Substitutions in a minibinder against a DUF3090 domain-containing protein

The target is a DUF3090 domain-containing protein from Micrococcaceae.

Target sequence: MSTRVHEFSWPDRVVVGVIGDPGSRAFYLQVRAAKQLVTLALEKQQSAALAEKIDEVLDQLGAVEGNPFSVPAGTPLELVDNDPLEPVEVQFRIGAISLGWDATTSQIVIELYPLGEDDDEDVPADADEMLLVRVPVGTARAFAKRTREIVAAGRPMCPMCGYPMDPEGHVCTPPED

Starting binder sequence: MTEKEKFRKKFKKALKIILKNAKKYKKENGGYEYVGAIVVSSEFSYYLFDYFDEKEKIKAVFN

Predicted starting complex, target first:
């Protein structure tokens, strides 16, 4: 028995998008290569963390003397994907995310796993399936930028102070009286 | 069991899956390096990153 891997080595599209009204938006990750499309469900907080950590990894890689991987410091705007989501048919809901780096191809590697609810802790568990997607550094910057924009647009308001709650966490400062 | 203990348990399970696949993939292909893992919920976030020259340890973030 082995994990089914949905593998995208050179995708045509990698995007996070939302469906629904403000305050109740559902987030999705879509990956496409030619006619092969996979859609995963995820949460706003997972989207924010993914974008943040991709940029952190890219910053570390770009800080290597001489920038041997040609990591762009800013976002190549021509690579930002603003198109609407394709029709959503969810393959699974993301539970865990792994980031990797392929120095040979200059690609960020994103692994996305479901997490089961009823697994026995004493038995080694495999995921039934996973998504593996490779993203070149320029596209990874663009994906992170667009994902942050999508997350910011759907940010809930704090009921205590009325300000948007940041994806990194929220320090509530009540009004002074 | 507290919500933090439940989340830590979920994170350990996620790490087992991720690390098992990283070892398998590297053994078969010599392909890419593991950099880190992300497990988050509405109340908690766990990160484990090994950035080339430094490590970012586990964080808990309350929303």
């Amino acid at each position: 028995m082995s994990t089914r891997v949905h593998e995208f080595s050179w995708p045509d599209r990698v995007v996070v998008g939302v469906i629904g009204d403000p305050g109740s938006r559902a987030f999705y990750l879509q990956v496409r290569a030619a006619k092969q499309l996979v859609t995963l469900a995820l949460e706003k907080q997972q989207s924010a963390a993914l974008a943040e950590k991709i940029d952190e990894v890219l910053d570390q890689l770009g800080a290597v003397e001489g920038n041997p991987f040609s990591v762009p410091a800013g976002t190549p705007l021509e690579l930002v994907d603003n198109d609407p989501l394709e029709p959503v048919e969810v393959q699974f809901r993301i539970g865990a995310i792994s980031l990797g780096w392929d120095a040979t191809t200059s690609q960020i590697v994103i692994e996305l796993y479901p997490l089961g609810e009823d697994d026995d802790e004493d038995v080694p568990a495999d995921a039934d399936e996973m998504l593996l997607v490779r993203v070149p550094v320029g596209t990874a910057r663009a994906f992170a930028k667009r994902t942050r924009e999508i997350v910011a647009a759907g940010r809930p308001m704090c009921p205590m102070c009325g300000y948007p709650m940041d994806p990194e966490g929220h320090v509530c400062t009540p009004p002074e009286d | 069991m507290t919500e933090k203990e439940k989340f830590r348990k979920k994170f350990k399970k996620a790490l087992k899956i991720i690390l098992k696949n990283a070892k398998k993939y590297k053994k078969e292909n010599g392909g890419y390096e593991y950099v880190g893992a992300i497990v988050v919920s509405s109340e908690f976030s766990y990160y484990l990153f090994d950035y080339f020259d430094e490590k970012e340890k586990i964080k808990a973030v309350f929303n």

All structures and binding effects described here are predicted by computation, and none has been measured.

1. Should Y to P at position 46 be adopted, the target is predicted to be held more weakly. The binder's Y46, in its second strand, has no steady contact with the target, yet with proline the binder cannot be placed reliably. Proline restricts the backbone and lacks an amide hydrogen, so it may disturb the binder's own sheet. The starting binder remains the parent sequence.

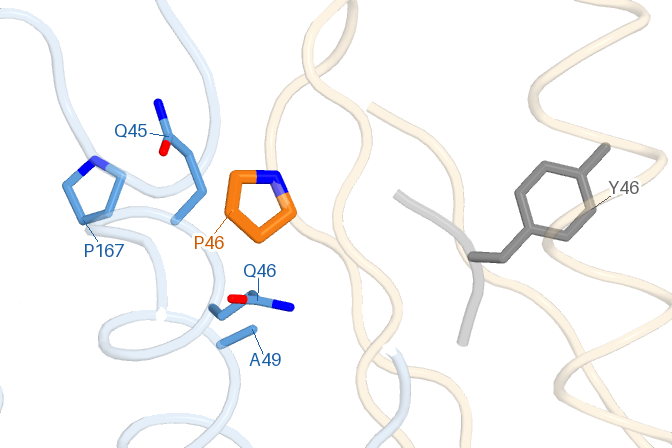
Y to P at position 46, laid onto the parent's pose, with the old side chain gray, the new one orange and target Q45, Q46, A49 and P167 blue. Each close-up shows one of several predicted models, with close polar atoms joined by dashes; the text follows the consensus of the predictions, so the two can differ.

2. Under I to V at position 18, the predicted affinity moves downward. In the binder's first helix, I18 rests against target S98 and Y113. Valine is one carbon shorter and may fill that space less well, although the modelled complex is too uncertain to show it. I18 stays.

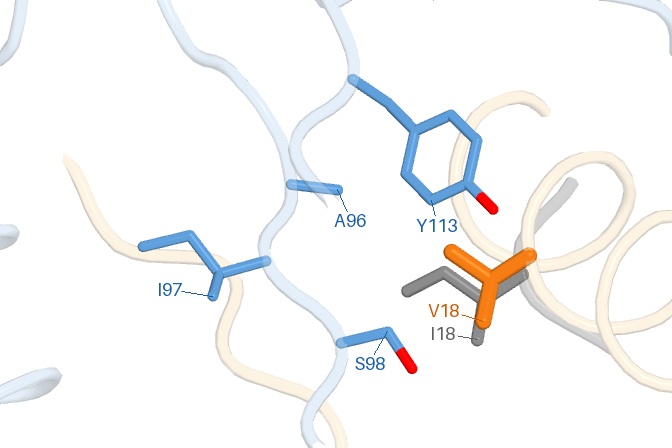
I to V at position 18, beside target A96, I97, S98 and Y113.

3. The A to N change at position 37 seems to hurt predicted binding. A37, in the binder's first strand, only grazes target I97 and S98, and the asparagine design gives no dependable structure. A larger, polar group may be hard to accommodate where this strand pairs with the target's. Alanine is retained.

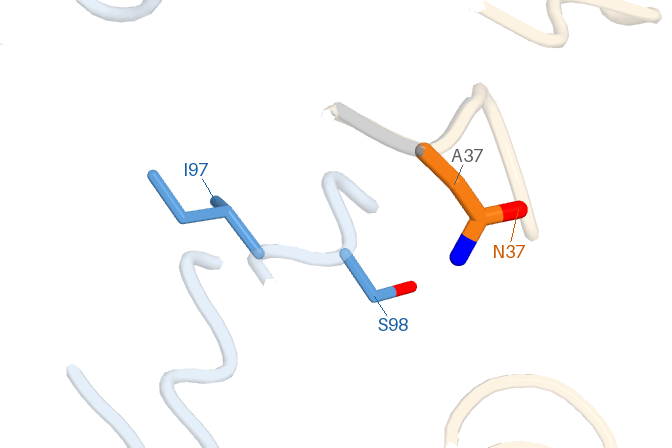
A to N at position 37, near target I97 and S98.

4. Relative to the parent sequence, E to R at position 33 seems to leave modelled complex formation about the same. Either residue in the binder's first strand forms a backbone hydrogen bond with target W101. That bond does not involve the side chain, which probably explains why reversing the charge matters so little. The substitution is not kept.

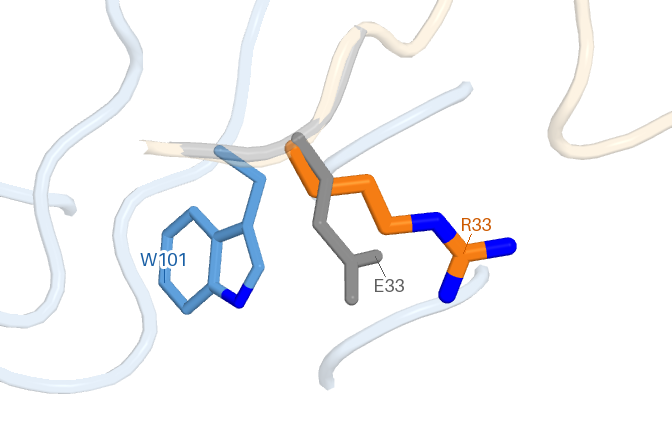
E to R at position 33, next to target W101.

5. Given V to Y at position 39, binding is expected to be greatly improved. The binder's V39, in the first strand, lies against target A96, whereas tyrosine covers both G95 and A96. These small residues plausibly leave room for a broad ring to settle against the target's backbone. Elsewhere, binder K10 and K13 reach target V123, and K13 gains a salt bridge to target D122, while binder N21 and F52 lose their packing with target Y113 and W101, respectively. This design becomes the parent sequence.

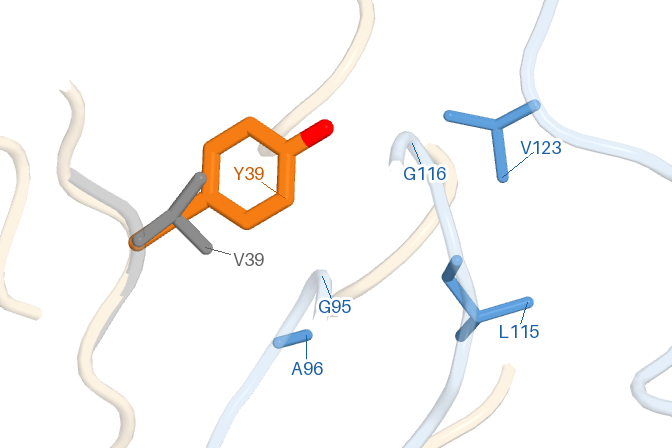
V to Y at position 39, with target G95, A96, L115, G116 and V123.

6. Consider Y to P at position 46, now alongside Y39. It is predicted to hurt binding severely. Neither residue makes a lasting target contact, but binder V40 loses target A49 and binder F49 loses target L99, even as binder N21 regains target Y113. The losses suggest that proline distorts the strands that present these side chains. Y46 stays.

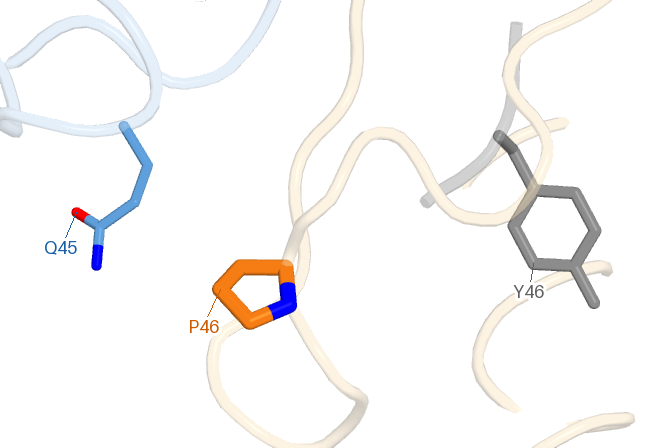
Y to P at position 46, near target Q45, with the parent laid onto the new pose.

7. Should N to H at position 21 and F to W at position 52 be adopted, the target is predicted to be held more tightly. In the binder's first helix, N21 only brushes target Y113. Histidine packs against target T3, Y113 and D126 and hydrogen bonds to T3 and D126, as suits a ring with both a flat face and polar nitrogens. At binder loop position 52, neither aromatic residue has a steady target contact. A few contacts disappear, including the salt bridge from binder K13 to target D122. Histidine looks the likelier contributor, but this design cannot separate the two substitutions. Both are carried forward.

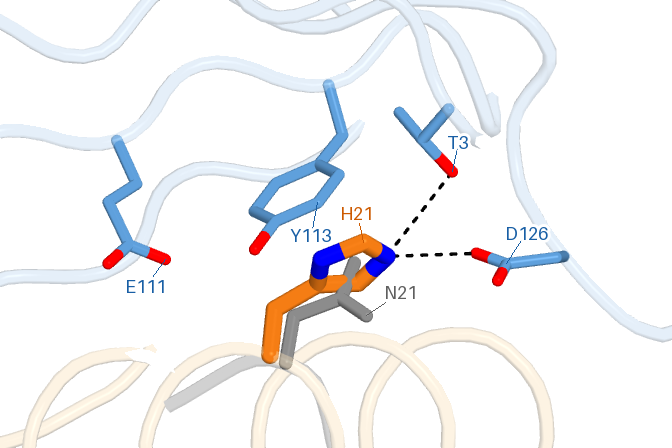
N to H at position 21, among target T3, E111, Y113 and D126.

8. Under V to K at position 35 and S to P at position 42, the computed affinity falls. In the binder's first strand, lysine keeps valine's contacts with target V57, L99, G100 and W101 and its backbone hydrogen bond to L99. However, it brings a charge into a largely nonpolar patch, which is probably costly. Binder loop residue 42 only skims the target before and after, and binder Y39 loses a hydrogen bond to the backbone of target L115. Either substitution could contribute, and neither is kept.

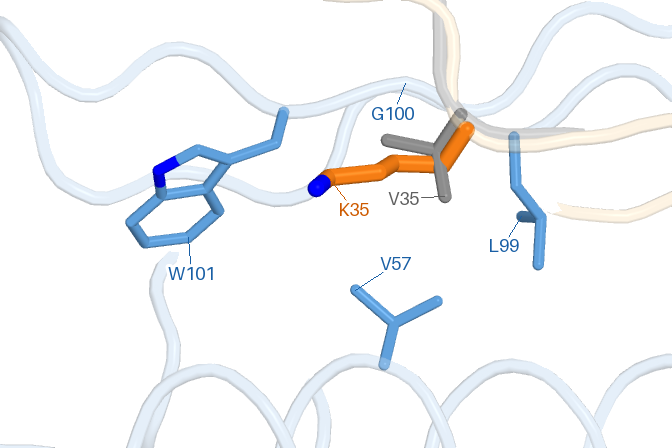
V to K at position 35, against target V57, L99, G100 and W101.

9. The Y to R change at position 25 seems to hurt predicted binding badly. Y25, in the binder's first helix, leans on target L132, while the arginine design has no reliable bound arrangement. An aromatic ring is presumably a better partner for leucine than a flexible, charged chain, and nearby target R134 might repel another positive group. Tyrosine is retained.

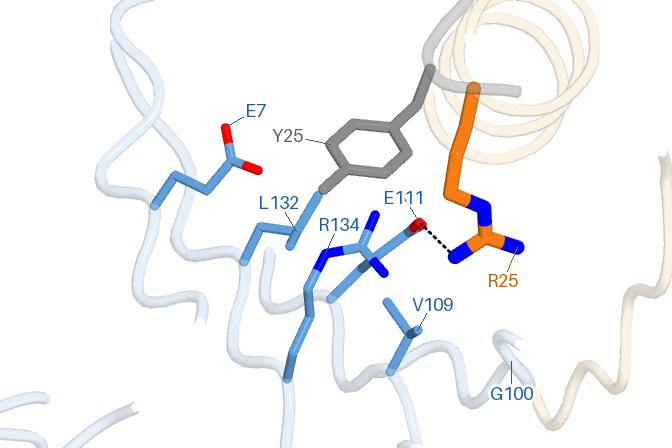
Y to R at position 25, with target E7, V109, E111, L132 and R134.

10. Relative to the parent sequence, I to V at position 18 seems to strongly disfavor modelled complex formation. Valine still touches target Y113 but loses isoleucine's contact with S98. Binder I17, V35 and V40 also give up packing, though binder Y25 gains some with target E7. The full length of isoleucine appears to help seat the helix on the target's sheet, and I18 stays.

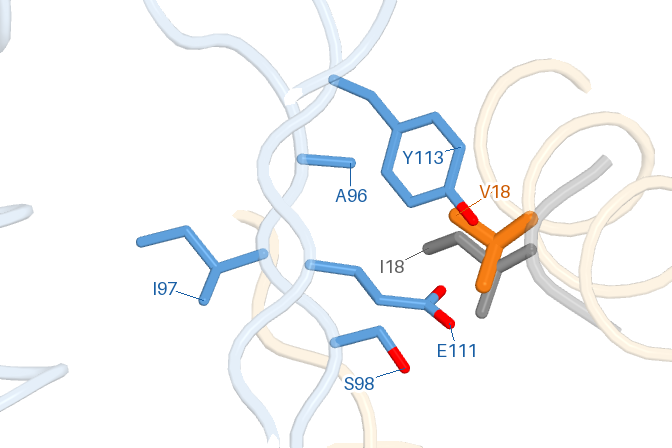
I to V at position 18, facing target A96, I97, S98, E111 and Y113.

11. Given Y to R at position 25 and V to F at position 40, binding is expected to be greatly diminished. Binder R25 touches target L132, as tyrosine does. In the binder's first strand, V40 fits against target Q45, Q46 and A49. Phenylalanine keeps Q46, reaches target I97 and makes a backbone hydrogen bond with target G95. The binder shifts, and its I18 and Y39 lose target S98 and G95, respectively. The ring may be too bulky, but R25 alone already does great harm in the predictions, so the effect of F40 is unresolved. Both are dropped.

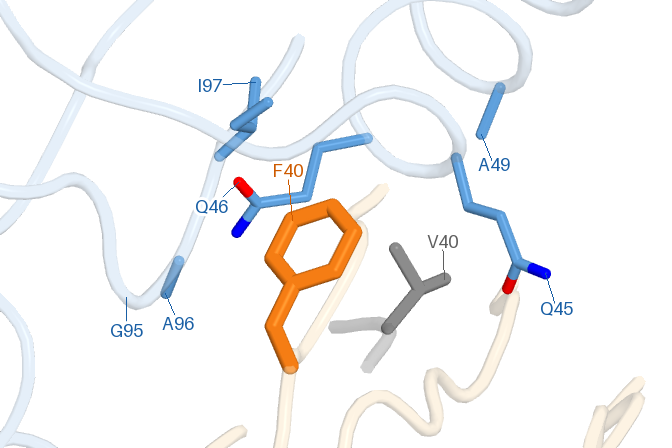
V to F at position 40, with target Q45, Q46, A49, G95, A96 and I97.

12. Consider H to N at position 21, which restores the starting residue while leaving binder W52 in place. It is predicted to weaken binding sharply. Asparagine still meets target Y113, but the hydrogen bonds and packing with target T3 and D126 vanish, and the binder changes position. This single substitution isolates the value of histidine and supports the inference that it drives the gain in design 7. H21 stays.

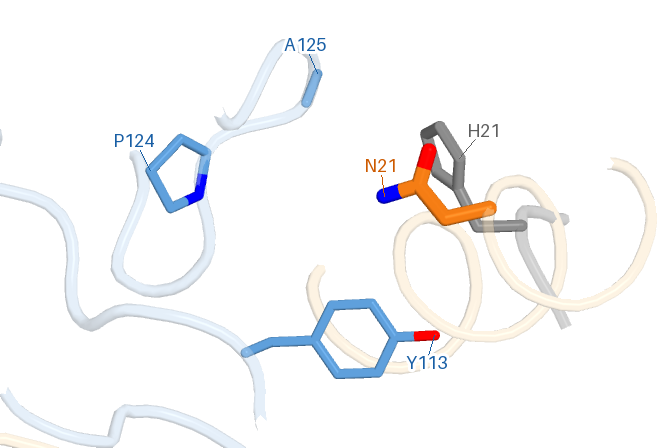
H to N at position 21, near target Y113, P124 and A125, with the parent laid onto the new pose.

13. Should Y to L at position 34 be adopted, the target is predicted to be held more tightly. Both residues, in the binder's first strand, make only glancing contact with target S98, L99 and G100, so their own contacts do not explain the gain. Binder Y32 gains packing with target E111, which hints at an indirect effect. L34 joins the parent sequence.

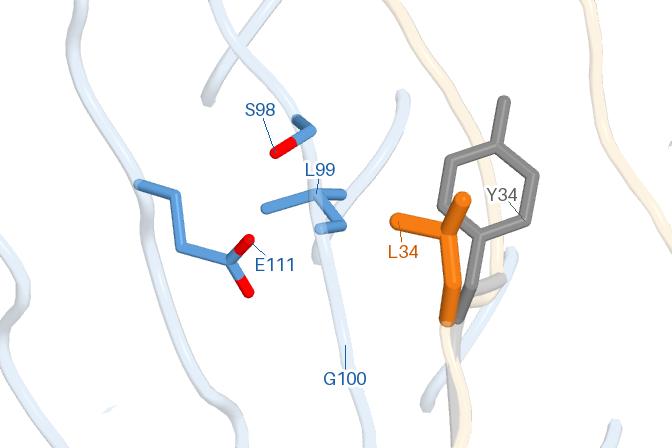
Y to L at position 34, beside target S98, L99, G100 and E111.

14. Under V to K at position 35 and V to I at position 61, the predicted affinity drops steeply. Binder V35 sits against target V57, G100 and W101 and pairs with the backbone of L99, whereas binder V61, in the second helix, has no persistent target contact. The new complex is too uncertain to interpret. Its location makes lysine the likelier cause, though the pair alone cannot establish that. Neither is kept.

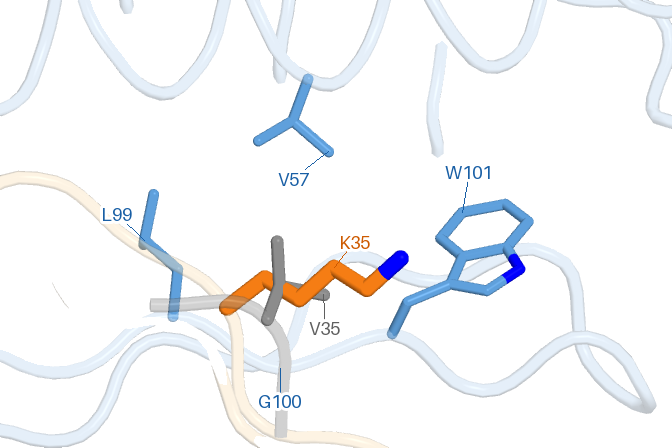
V to K at position 35, laid onto the parent's pose, with target V57, L99, G100 and W101.

15. The V to K change at position 35, made alone, seems to hurt predicted binding severely. Valine's fit against target V57, G100 and W101 again gives way to a complex that cannot be modelled with confidence. Lysine is therefore enough for a large loss without I61, probably because this patch offers little to compensate a charge removed from water. V35 stays.

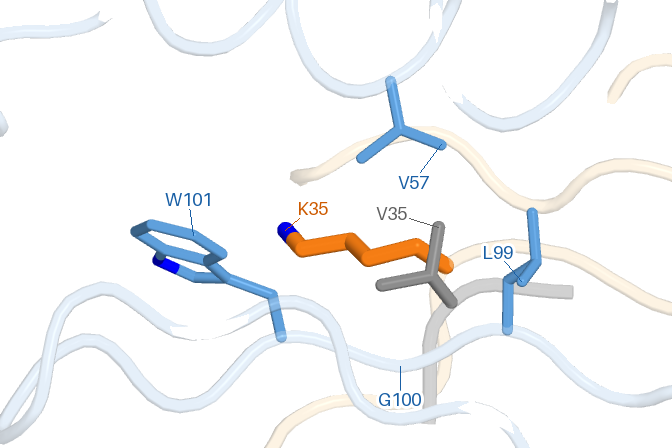
V to K at position 35, beside target V57, L99, G100 and W101.

16. Relative to the parent sequence, now carrying L34, Y to P at position 46 seems to disfavor modelled complex formation. Tyrosine has no steady target contact, and proline merely grazes target Q45. Binder V35 trades target W101 for L99, and binder Y39 gains contacts with target E117, but binder F49 loses target V57 and L99. As in design 6, the loss at F49 suggests a disturbed second strand. Y46 is retained.

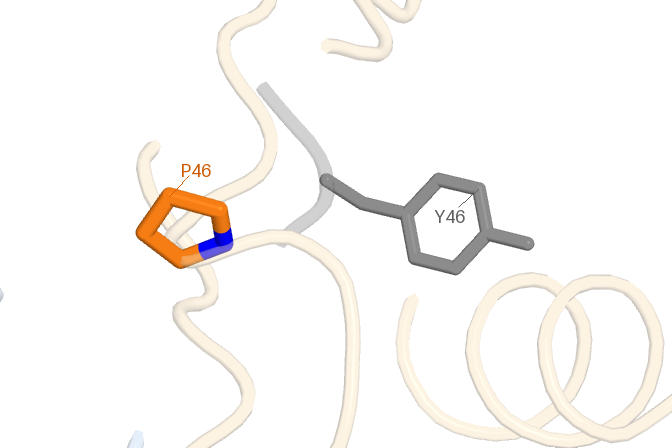
Y to P at position 46, with the parent laid onto the new pose and no target residue close enough to draw.

Design 13 is the best overall and is predicted to bind far better than the starting binder, with a confidently modelled interface. It carries N to H at position 21, Y to L at position 34, V to Y at position 39 and F to W at position 52.

Final binder sequence: MTEKEKFRKKFKKALKIILKHAKKYKKENGGYELVGAIYVSSEFSYYLFDYWDEKEKIKAVFN

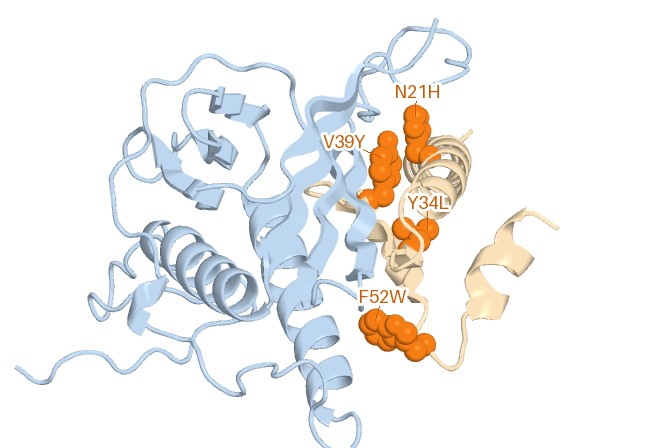
The final complex, with the target pale blue, the binder pale orange and the side chains that differ from the start as orange spheres.

The predictions favor a binder whose first strand extends the target's sheet, with the backbones of binder E33, V35, G36 and I38 bonded to target W101, L99 and I97. Along that strand they favor leucine at 34, nonpolar valine at 35, small alanine at 37 and tyrosine at 39, lying over target G95 and A96. Position 33 accepts either charge. Binder I38, V40, Y47 and F49 supply aliphatic and aromatic packing against the target's helical surface from Q45 to V57. Binder W52 meets target V57 and L61 in the final model, but its own benefit is unproven.

On the binder's first helix, the predictions favor isoleucine at 18 to reach both target S98 and Y113, histidine at 21 to link target T3 and D126, and tyrosine at 25 against target L132. They argue against lysine at 35, arginine at 25, asparagine at 21 or 37 and the shorter valine at 18. They also consistently disfavor proline at 46, where the binder seems to need an undisturbed strand even though that residue scarcely meets the target.